# Varying a nanobody against a putative stabilisation protein

The target is a putative stabilisation protein from the Rhizobium/Agrobacterium group, and the binder is a nanobody.

Target sequence: MKLRYTTRALREIDEAISYIGNHSPQGADNVAVRIREALTFLREQPFAGSVTSRKNTRRFFLKPYPYTVYYRVGAGEIIIQRFRHTSRKS

Starting nanobody: QVQLQESGGGLVQAGGSLRLSCTTSGRISFYDYISWFRQAPGEEREFVGAIKLSSGSTDYADSVKGRFTISRDNAKNTFYLQMNSLKTEDTAVYYCAALLVDDRRDASDYHYWGQGTQVTVSS

Predicted starting complex, target first:
Amino acid sequence: MKLRYTTRALREIDEAISYIGNHSPQGADNVAVRIREALTFLREQPFAGSVTSRKNTRRFFLKPYPYTVYYRVGAGEIIIQRFRHTSRKS
Amino acid sequence: QVQLQESGGGLVQAGGSLRLSCTTSGRISFYDYISWFRQAPGEEREFVGAIKLSSGSTDYADSVKGRFTISRDNAKNTFYLQMNSLKTEDTAVYYCAALLVDDRRDASDYHYWGQGTQVTVSS
Repeated sequence: MKLRYTTRALREIDEAISYIGNHSPQGADNVAVRIREALTFLREQPFAGSVTSRKNTRRFFLKPYPYTVYYRVGAGEIIIQRFRHTSRKS
Repeated sequence: QVQLQESGGGLVQAGGSLRLSCTTSGRISFYDYISWFRQAPGEEREFVGAIKLSSGSTDYADSVKGRFTISRDNAKNTFYLQMNSLKTEDTAVYYCAALLVDDRRDASDYHYWGQGTQVTVSS
């Protein structure tokens, strides 16, 4: 499976890492490692994320961090659509 | 987002040496590799080499092995391409690029690119 990213997803990942890094440089490094691990895992296991109410959109919780990867599985590719802080409210 | 800027290109005679720099801004530790590609006129971008940010391990195209070396200066947020024993076929625009995941040798997998720096090797 090939990984693709929307411009929004790339921006959101960068913003999250920068925000964490302002508070904890080591924390930002740890989250970066976890993000790369999650992306590698999803490439090998595209259906591991939960289905969402939006058609063809899945979410993957970035445990133990409060972030969620939203993605779509296409023909031979995974499209990372969003990277968002996991909200405690709906 | 990461910004990448190459510098250090120029005119050099065959057999000579040149060091290119790739200065990064933003948080680079997120990326898996920083890599160098080159493009001669009328050609597609060709992989030159890559450095894995977590380990410092390097990978080189066969055409440059033993002549080119990638290194890193964390204090300056800068990656270097040391090019020795230059040949006229090394003439190209050189680009640095950042990779999140996927094939480090495939230019289509890179999302962040510098503007390029020209290297010209004269006989």

Residues are numbered sequentially along each chain, without an antibody numbering scheme. The site spans a target strand, Lys2 to Tyr5, and neighbouring helices. The nanobody's CDR1 loop lies against the helices, around target Ile13, Ile17, Ala32 and Arg36. Its CDR3 loop covers target Leu3, Tyr5, Leu10 and Leu39 and forms salt bridges with Lys2 and Arg43.

Each round alters the parent sequence, meaning the best design so far. All structures and binding outcomes here are computational estimates, and none has been measured.

## Round 1: Ser108Trp

Ser108Trp is predicted to make the binder less potent. This CDR3 serine only grazes target Lys2 and Arg4. Tryptophan may be too bulky here, but the variant cannot be placed reliably enough to tell. Serine stays.

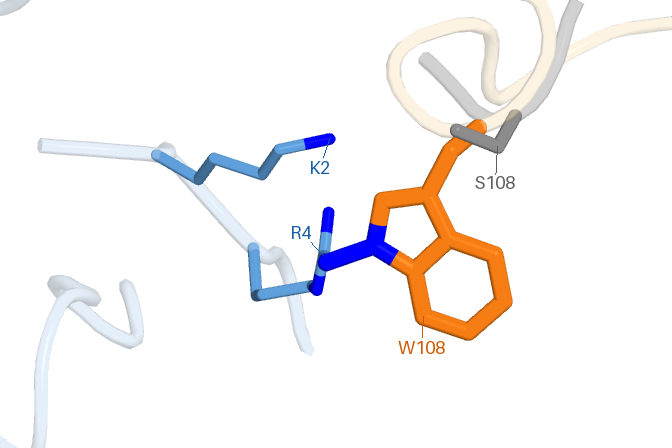
Ser108Trp beside target Lys2 and Arg4, with the old side chain gray, the new one orange and target residues blue. Dashes in these pictures mark polar contacts in a single prediction; the text counts only contacts that most of the models share.

## Round 2: Phe30Tyr and Asp32Arg

With Phe30Tyr and Asp32Arg, the modelled interaction is undermined. In CDR1, Phe30 sits among target Ile13, Ile17, Ala32 and Ile35, while Asp32 rests on target Arg36. A hydroxyl in a greasy patch or neighbouring positive charges could be costly, but the variant's pose is uncertain and neither change is isolated. Both are dropped.

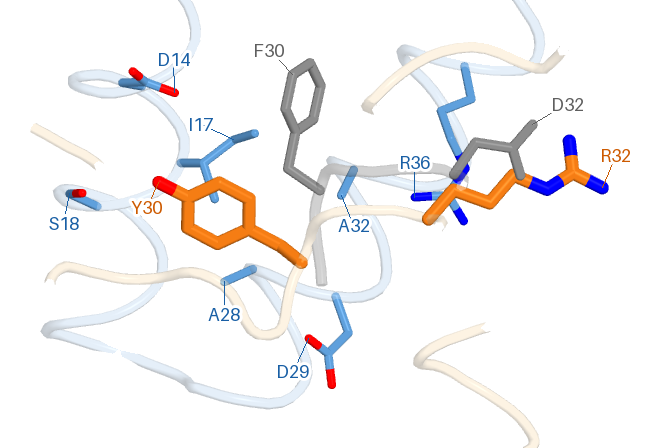
Phe30Tyr and Asp32Arg with target Ile17, Ala32 and Arg36.

## Round 3: Arg27Tyr

The binding prediction for Arg27Tyr is essentially no change. This CDR1 position keeps touching target Ile17 and Ala28, trading its salt bridge to Asp29 for packing on Ser18 and Gly21 and a hydrogen bond to the Gly21 backbone. The trade seems even, and arginine stays.

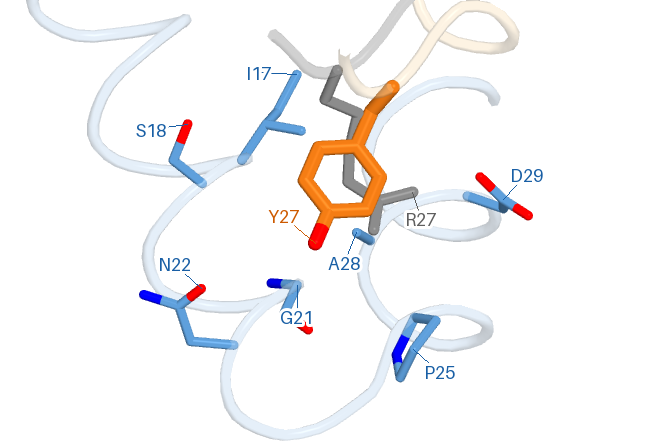
Arg27Tyr with target Ile17, Ser18, Gly21, Ala28 and Asp29.

## Round 4: Tyr31Trp and Leu100Gly

Carrying Tyr31Trp and Leu100Gly, the nanobody is expected to bind more weakly. Binder Tyr31 skims target Asp14 and Arg36, and binder Leu100 leans on target Tyr5. Removing leucine plausibly costs hydrophobic packing, though the variant has no dependable pose and tryptophan may contribute. Neither is kept.

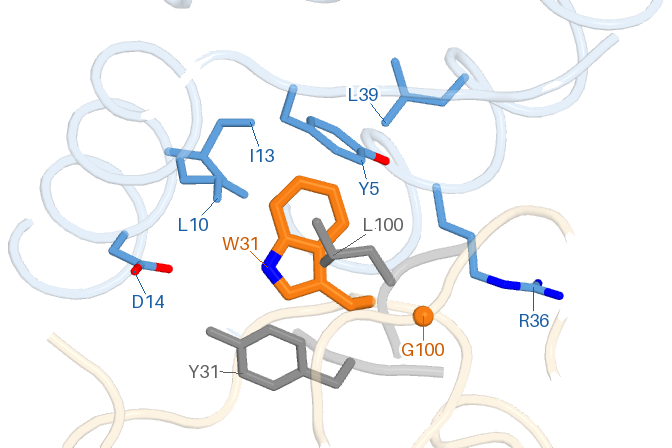
Tyr31Trp and Leu100Gly with target Tyr5, Asp14, Arg36 and Leu39.

## Round 5: Val101Glu

Val101Glu is computed to be roughly affinity-neutral. Binder Val101 nestles against target Leu3 and Leu39, where a charge would seem unwelcome. The variant cannot be positioned with confidence, so the contacts leave this tolerance unexplained. Valine stays.

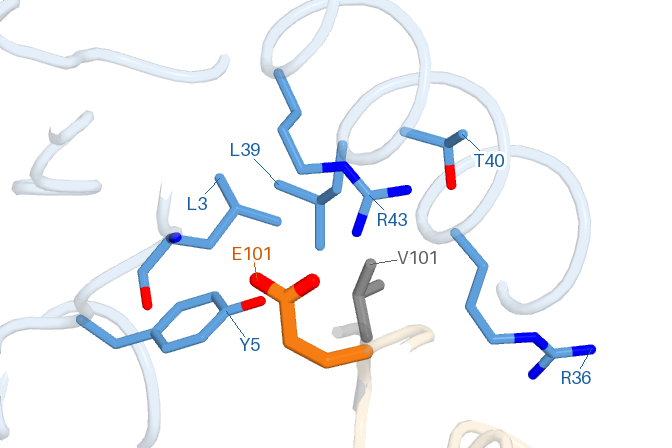
Val101Glu, laid onto the earlier design's pose, with target Leu3, Arg36, Leu39 and Arg43.

## Round 6: Asp102Gly

Judged against the parent sequence, the Asp102Gly variant's predicted hold is firmer. The aspartate has a salt bridge to target Arg43 and a hydrogen bond to the Leu3 backbone, whereas glycine merely brushes Arg43. Elsewhere, binder Leu100 gains target Arg36 and binder Phe30 loses target Ala32.

Glycine's flexibility may let CDR3 settle better, or the aspartate's bonds may not repay the cost of stripping water from its charge. Asp102Gly joins the parent sequence.

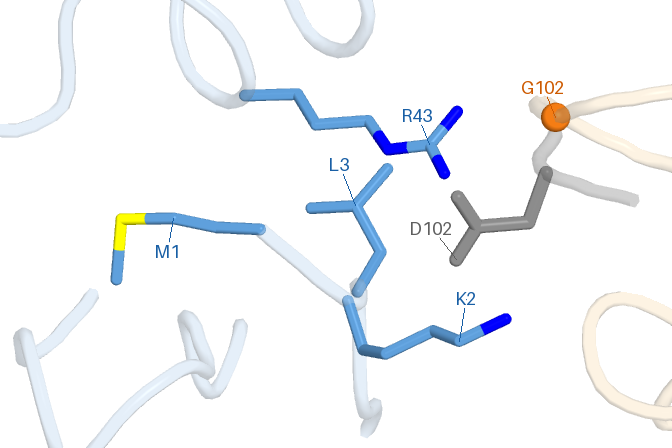
Asp102Gly with target Lys2, Leu3 and Arg43.

## Round 7: Asp106Glu

Asp106Glu is predicted to leave the binder about equally potent. The longer acid loses the salt bridge to target Lys2, which suggests that this bridge is dispensable. Binder Phe30 also regains target Ala32, while binder Asp32 slips off target Arg36. Aspartate stays.

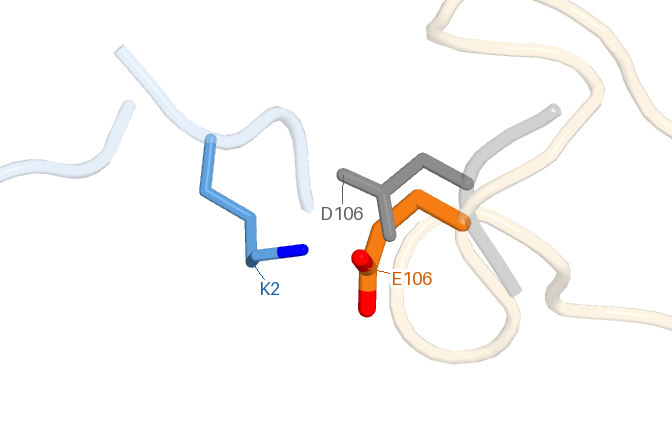
Asp106Glu beside target Lys2.

## Round 8: Arg27Leu

With Arg27Leu, the computed interaction is largely undisturbed. Arginine now rests on target Ile17, and leucine keeps that contact while adding Asp14. Binder His111 also picks up target Arg4. The extra packing brings no clear benefit, and the change is set aside.

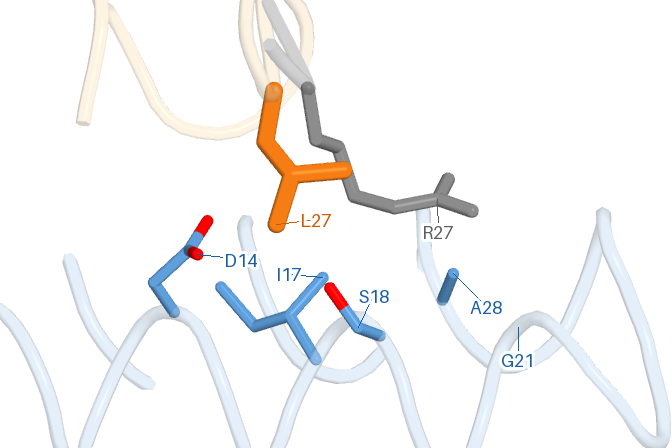
Arg27Leu with target Asp14 and Ile17.

## Round 9: Arg27Ser

The predicted binding call for Arg27Ser is no real change. Serine gives up target Ile17 and hardly reaches Asp14, which binder Phe30 now contacts. Position 27 apparently contributes little that depends on its side chain. Arginine remains.

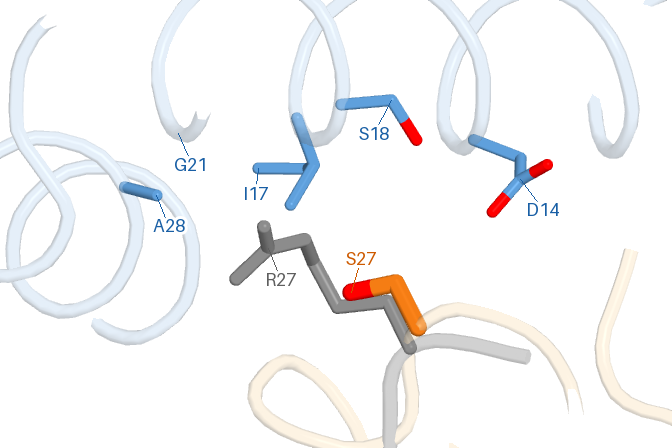
Arg27Ser with target Asp14 and Ile17.

## Round 10: Phe30Val

Carrying Phe30Val, the nanobody is predicted to be a far stronger binder. Phenylalanine contacts target Ile13 and Ile17, valine contacts Ile17 and Ala32, and both make a backbone hydrogen bond to Arg36. Binder Tyr31 gains a hydrogen bond to target Asp14, and binder Gln1 and Arg27 reach target Arg11 and Gly21 respectively. Binder Leu100 loses target Arg36.

A compact hydrophobic side chain may fit between the helices better than a ring, letting its neighbours approach. Phe30Val is carried forward.

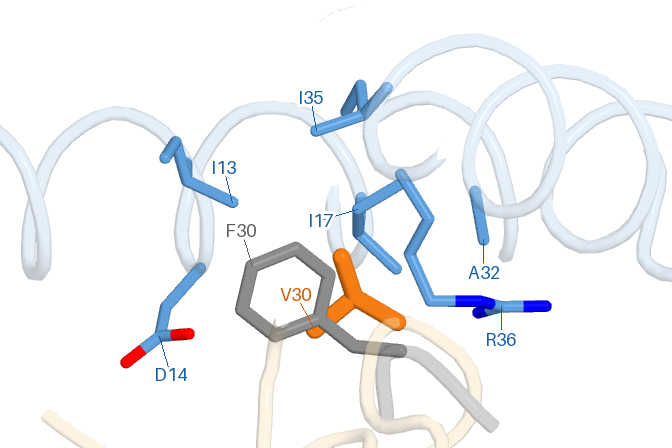
Phe30Val with target Ile13, Ile17, Ala32, Ile35 and Arg36.

## Round 11: Val30Lys and Leu100Val

Together, Val30Lys and Leu100Val are computed to be strongly affinity-reducing. Lysine keeps target Ile17 and forms a salt bridge with Asp14, but loses Ala32 and the backbone bond to Arg36. Binder Tyr31 loses its bond to target Asp14, and position 100 all but lets go of target Tyr5 and Leu39.

A salt bridge from binder Arg27 to target Asp29 does not make up the difference. Either change could be responsible, and both are dropped.

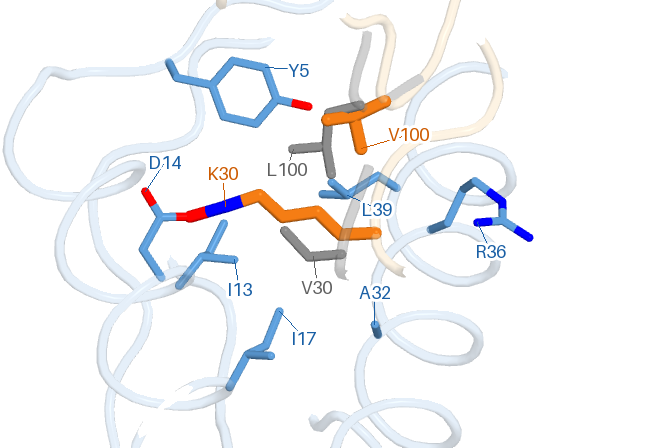
Val30Lys and Leu100Val with target Tyr5, Asp14, Ile17 and Leu39.

## Round 12: Leu100Val

Against the parent sequence, Leu100Val alone gives a far looser modelled hold. Valine still meets target Tyr5 but no longer Leu39, and binder Val30 loses target Ile17. Leucine's extra reach seems necessary to span strand and helix. This could account for round 11, leaving the lysine's own effect unknown. Leucine stays.

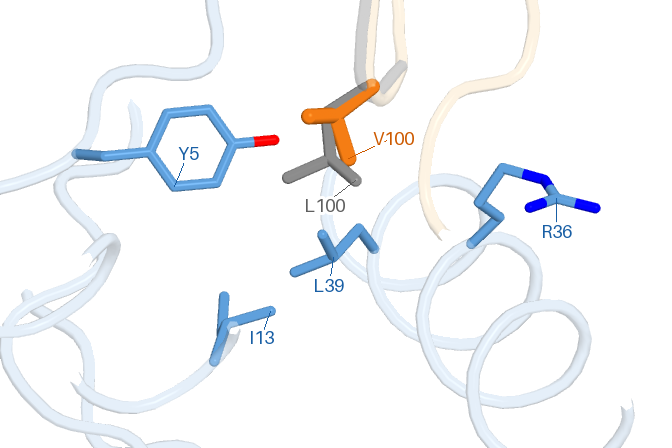
Leu100Val with target Tyr5, Ile13, Arg36 and Leu39.

## Round 13: Ser108Asp

Ser108Asp is expected to leave potency about the same. Serine hydrogen-bonds to target Lys2, while aspartate only skirts Lys2 and Arg4. Attraction to those positive charges might offset the lost bond, as might a new bond from binder Arg27 to the target Gly21 backbone. Serine is retained.

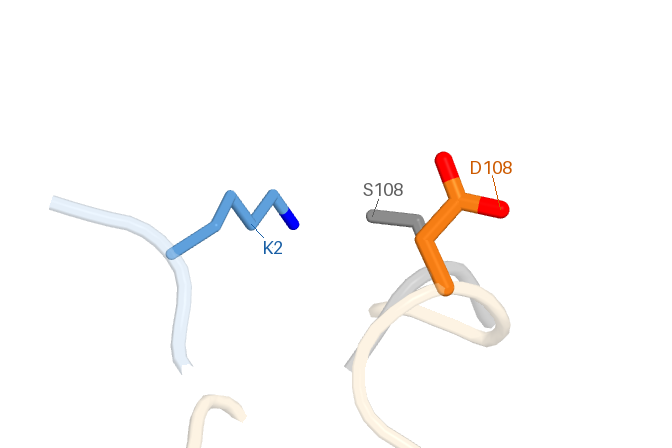
Ser108Asp beside target Lys2.

## Round 14: His111Asn and Tyr112Ser

With His111Asn and Tyr112Ser, the predicted interaction is reinforced. Histidine bonds to the target Leu3 backbone and lies against Arg4 and Tyr5, while asparagine keeps only Tyr5. Serine gives up tyrosine's packing on target Leu10 and its hydrogen bond to Asp14, and binder Gln1 loses target Arg11.

These losses do not explain the gain, although smaller residues might relieve crowding at the end of CDR3. Both changes enter the parent sequence, with their separate effects unknown.

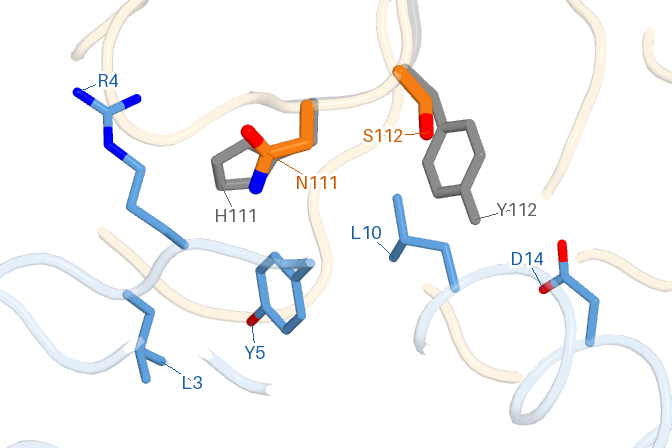
His111Asn and Tyr112Ser with target Leu3, Arg4, Tyr5, Leu10 and Asp14.

## Round 15: Val101Leu

The binding prediction for Val101Leu is a large loss. Valine fits against target Leu3, Arg36 and Leu39, but leucine retains only Leu39. Both are hydrophobic, so shape is the likelier problem. Valine stays.

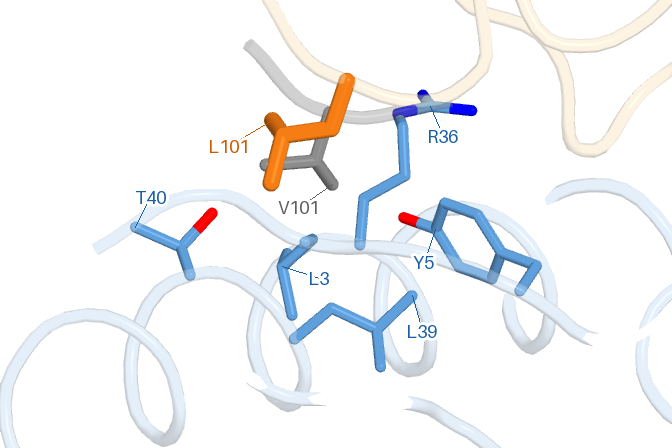
Val101Leu with target Leu3, Arg36 and Leu39.

## Round 16: Gly102Tyr and Ser108Ala

Carrying Gly102Tyr and Ser108Ala, the nanobody is modelled as a far weaker binder. Where glycine scarcely meets target Arg43, tyrosine presses against Leu3 and Arg43 and bonds to the Thr40 backbone. Alanine loses serine's hydrogen bond to target Lys2. Reduced loop freedom, the missing bond or both may outweigh the added contacts. Neither change is kept.

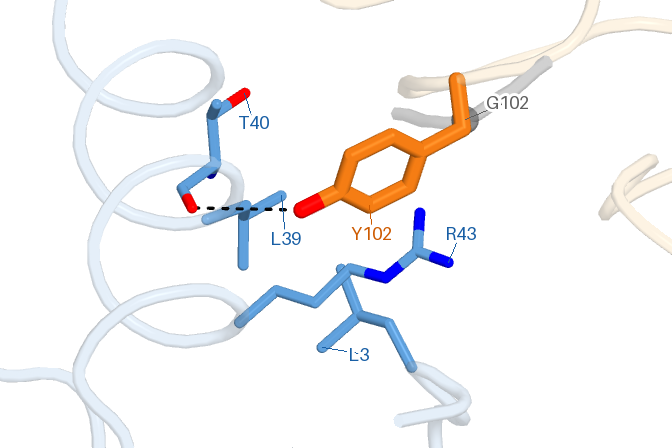
Gly102Tyr with target Leu3, Leu39, Thr40 and Arg43.

## The final design

The best design comes from round 14. It carries Phe30Val, Asp102Gly, His111Asn and Tyr112Ser and is predicted to bind far better than the start, with moderate confidence in the modelled interface.

Final sequence: QVQLQESGGGLVQAGGSLRLSCTTSGRISVYDYISWFRQAPGEEREFVGAIKLSSGSTDYADSVKGRFTISRDNAKNTFYLQMNSLKTEDTAVYYCAALLVGDRRDASDYNSWGQGTQVTVSS

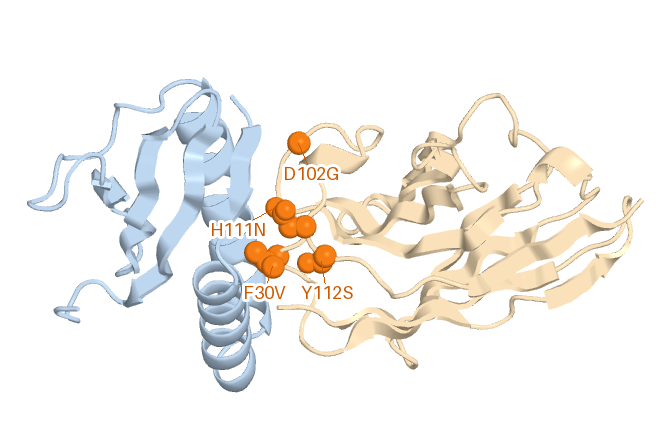
The whole final complex, with the target pale blue, the binder pale orange and side chains that differ from the start as orange spheres.

## What this target wants from a binder

The predictions favor well-sized hydrophobic side chains at the centre of the interface. Binder position 30 suits a compact valine against target Ile13, Ile17, Ala32 and Ile35. Position 100 needs leucine's reach beside target Tyr5. At 101, valine fits target Leu3, Arg36 and Leu39 far better than leucine, although glutamate's neutral result in an earlier parent sequence suggests that hydrophobicity is not essential there.

Polar contacts surround this core: the CDR1 backbone bonds to target Arg36, binder Tyr31 to target Asp14, and binder Asp106, Ser108 and Asp109 to target Lys2. The predictions also favor glycine at binder position 102 and the smaller Asn111 and Ser112 as a pair, while position 27 tolerates every replacement tried.

They argue against phenylalanine at 30, shortening Leu100, leucine at 101, tryptophan at 108, and Gly102Tyr combined with Ser108Ala. On this surface, predicted binding seems to depend more on how side chains fit than on adding contacts.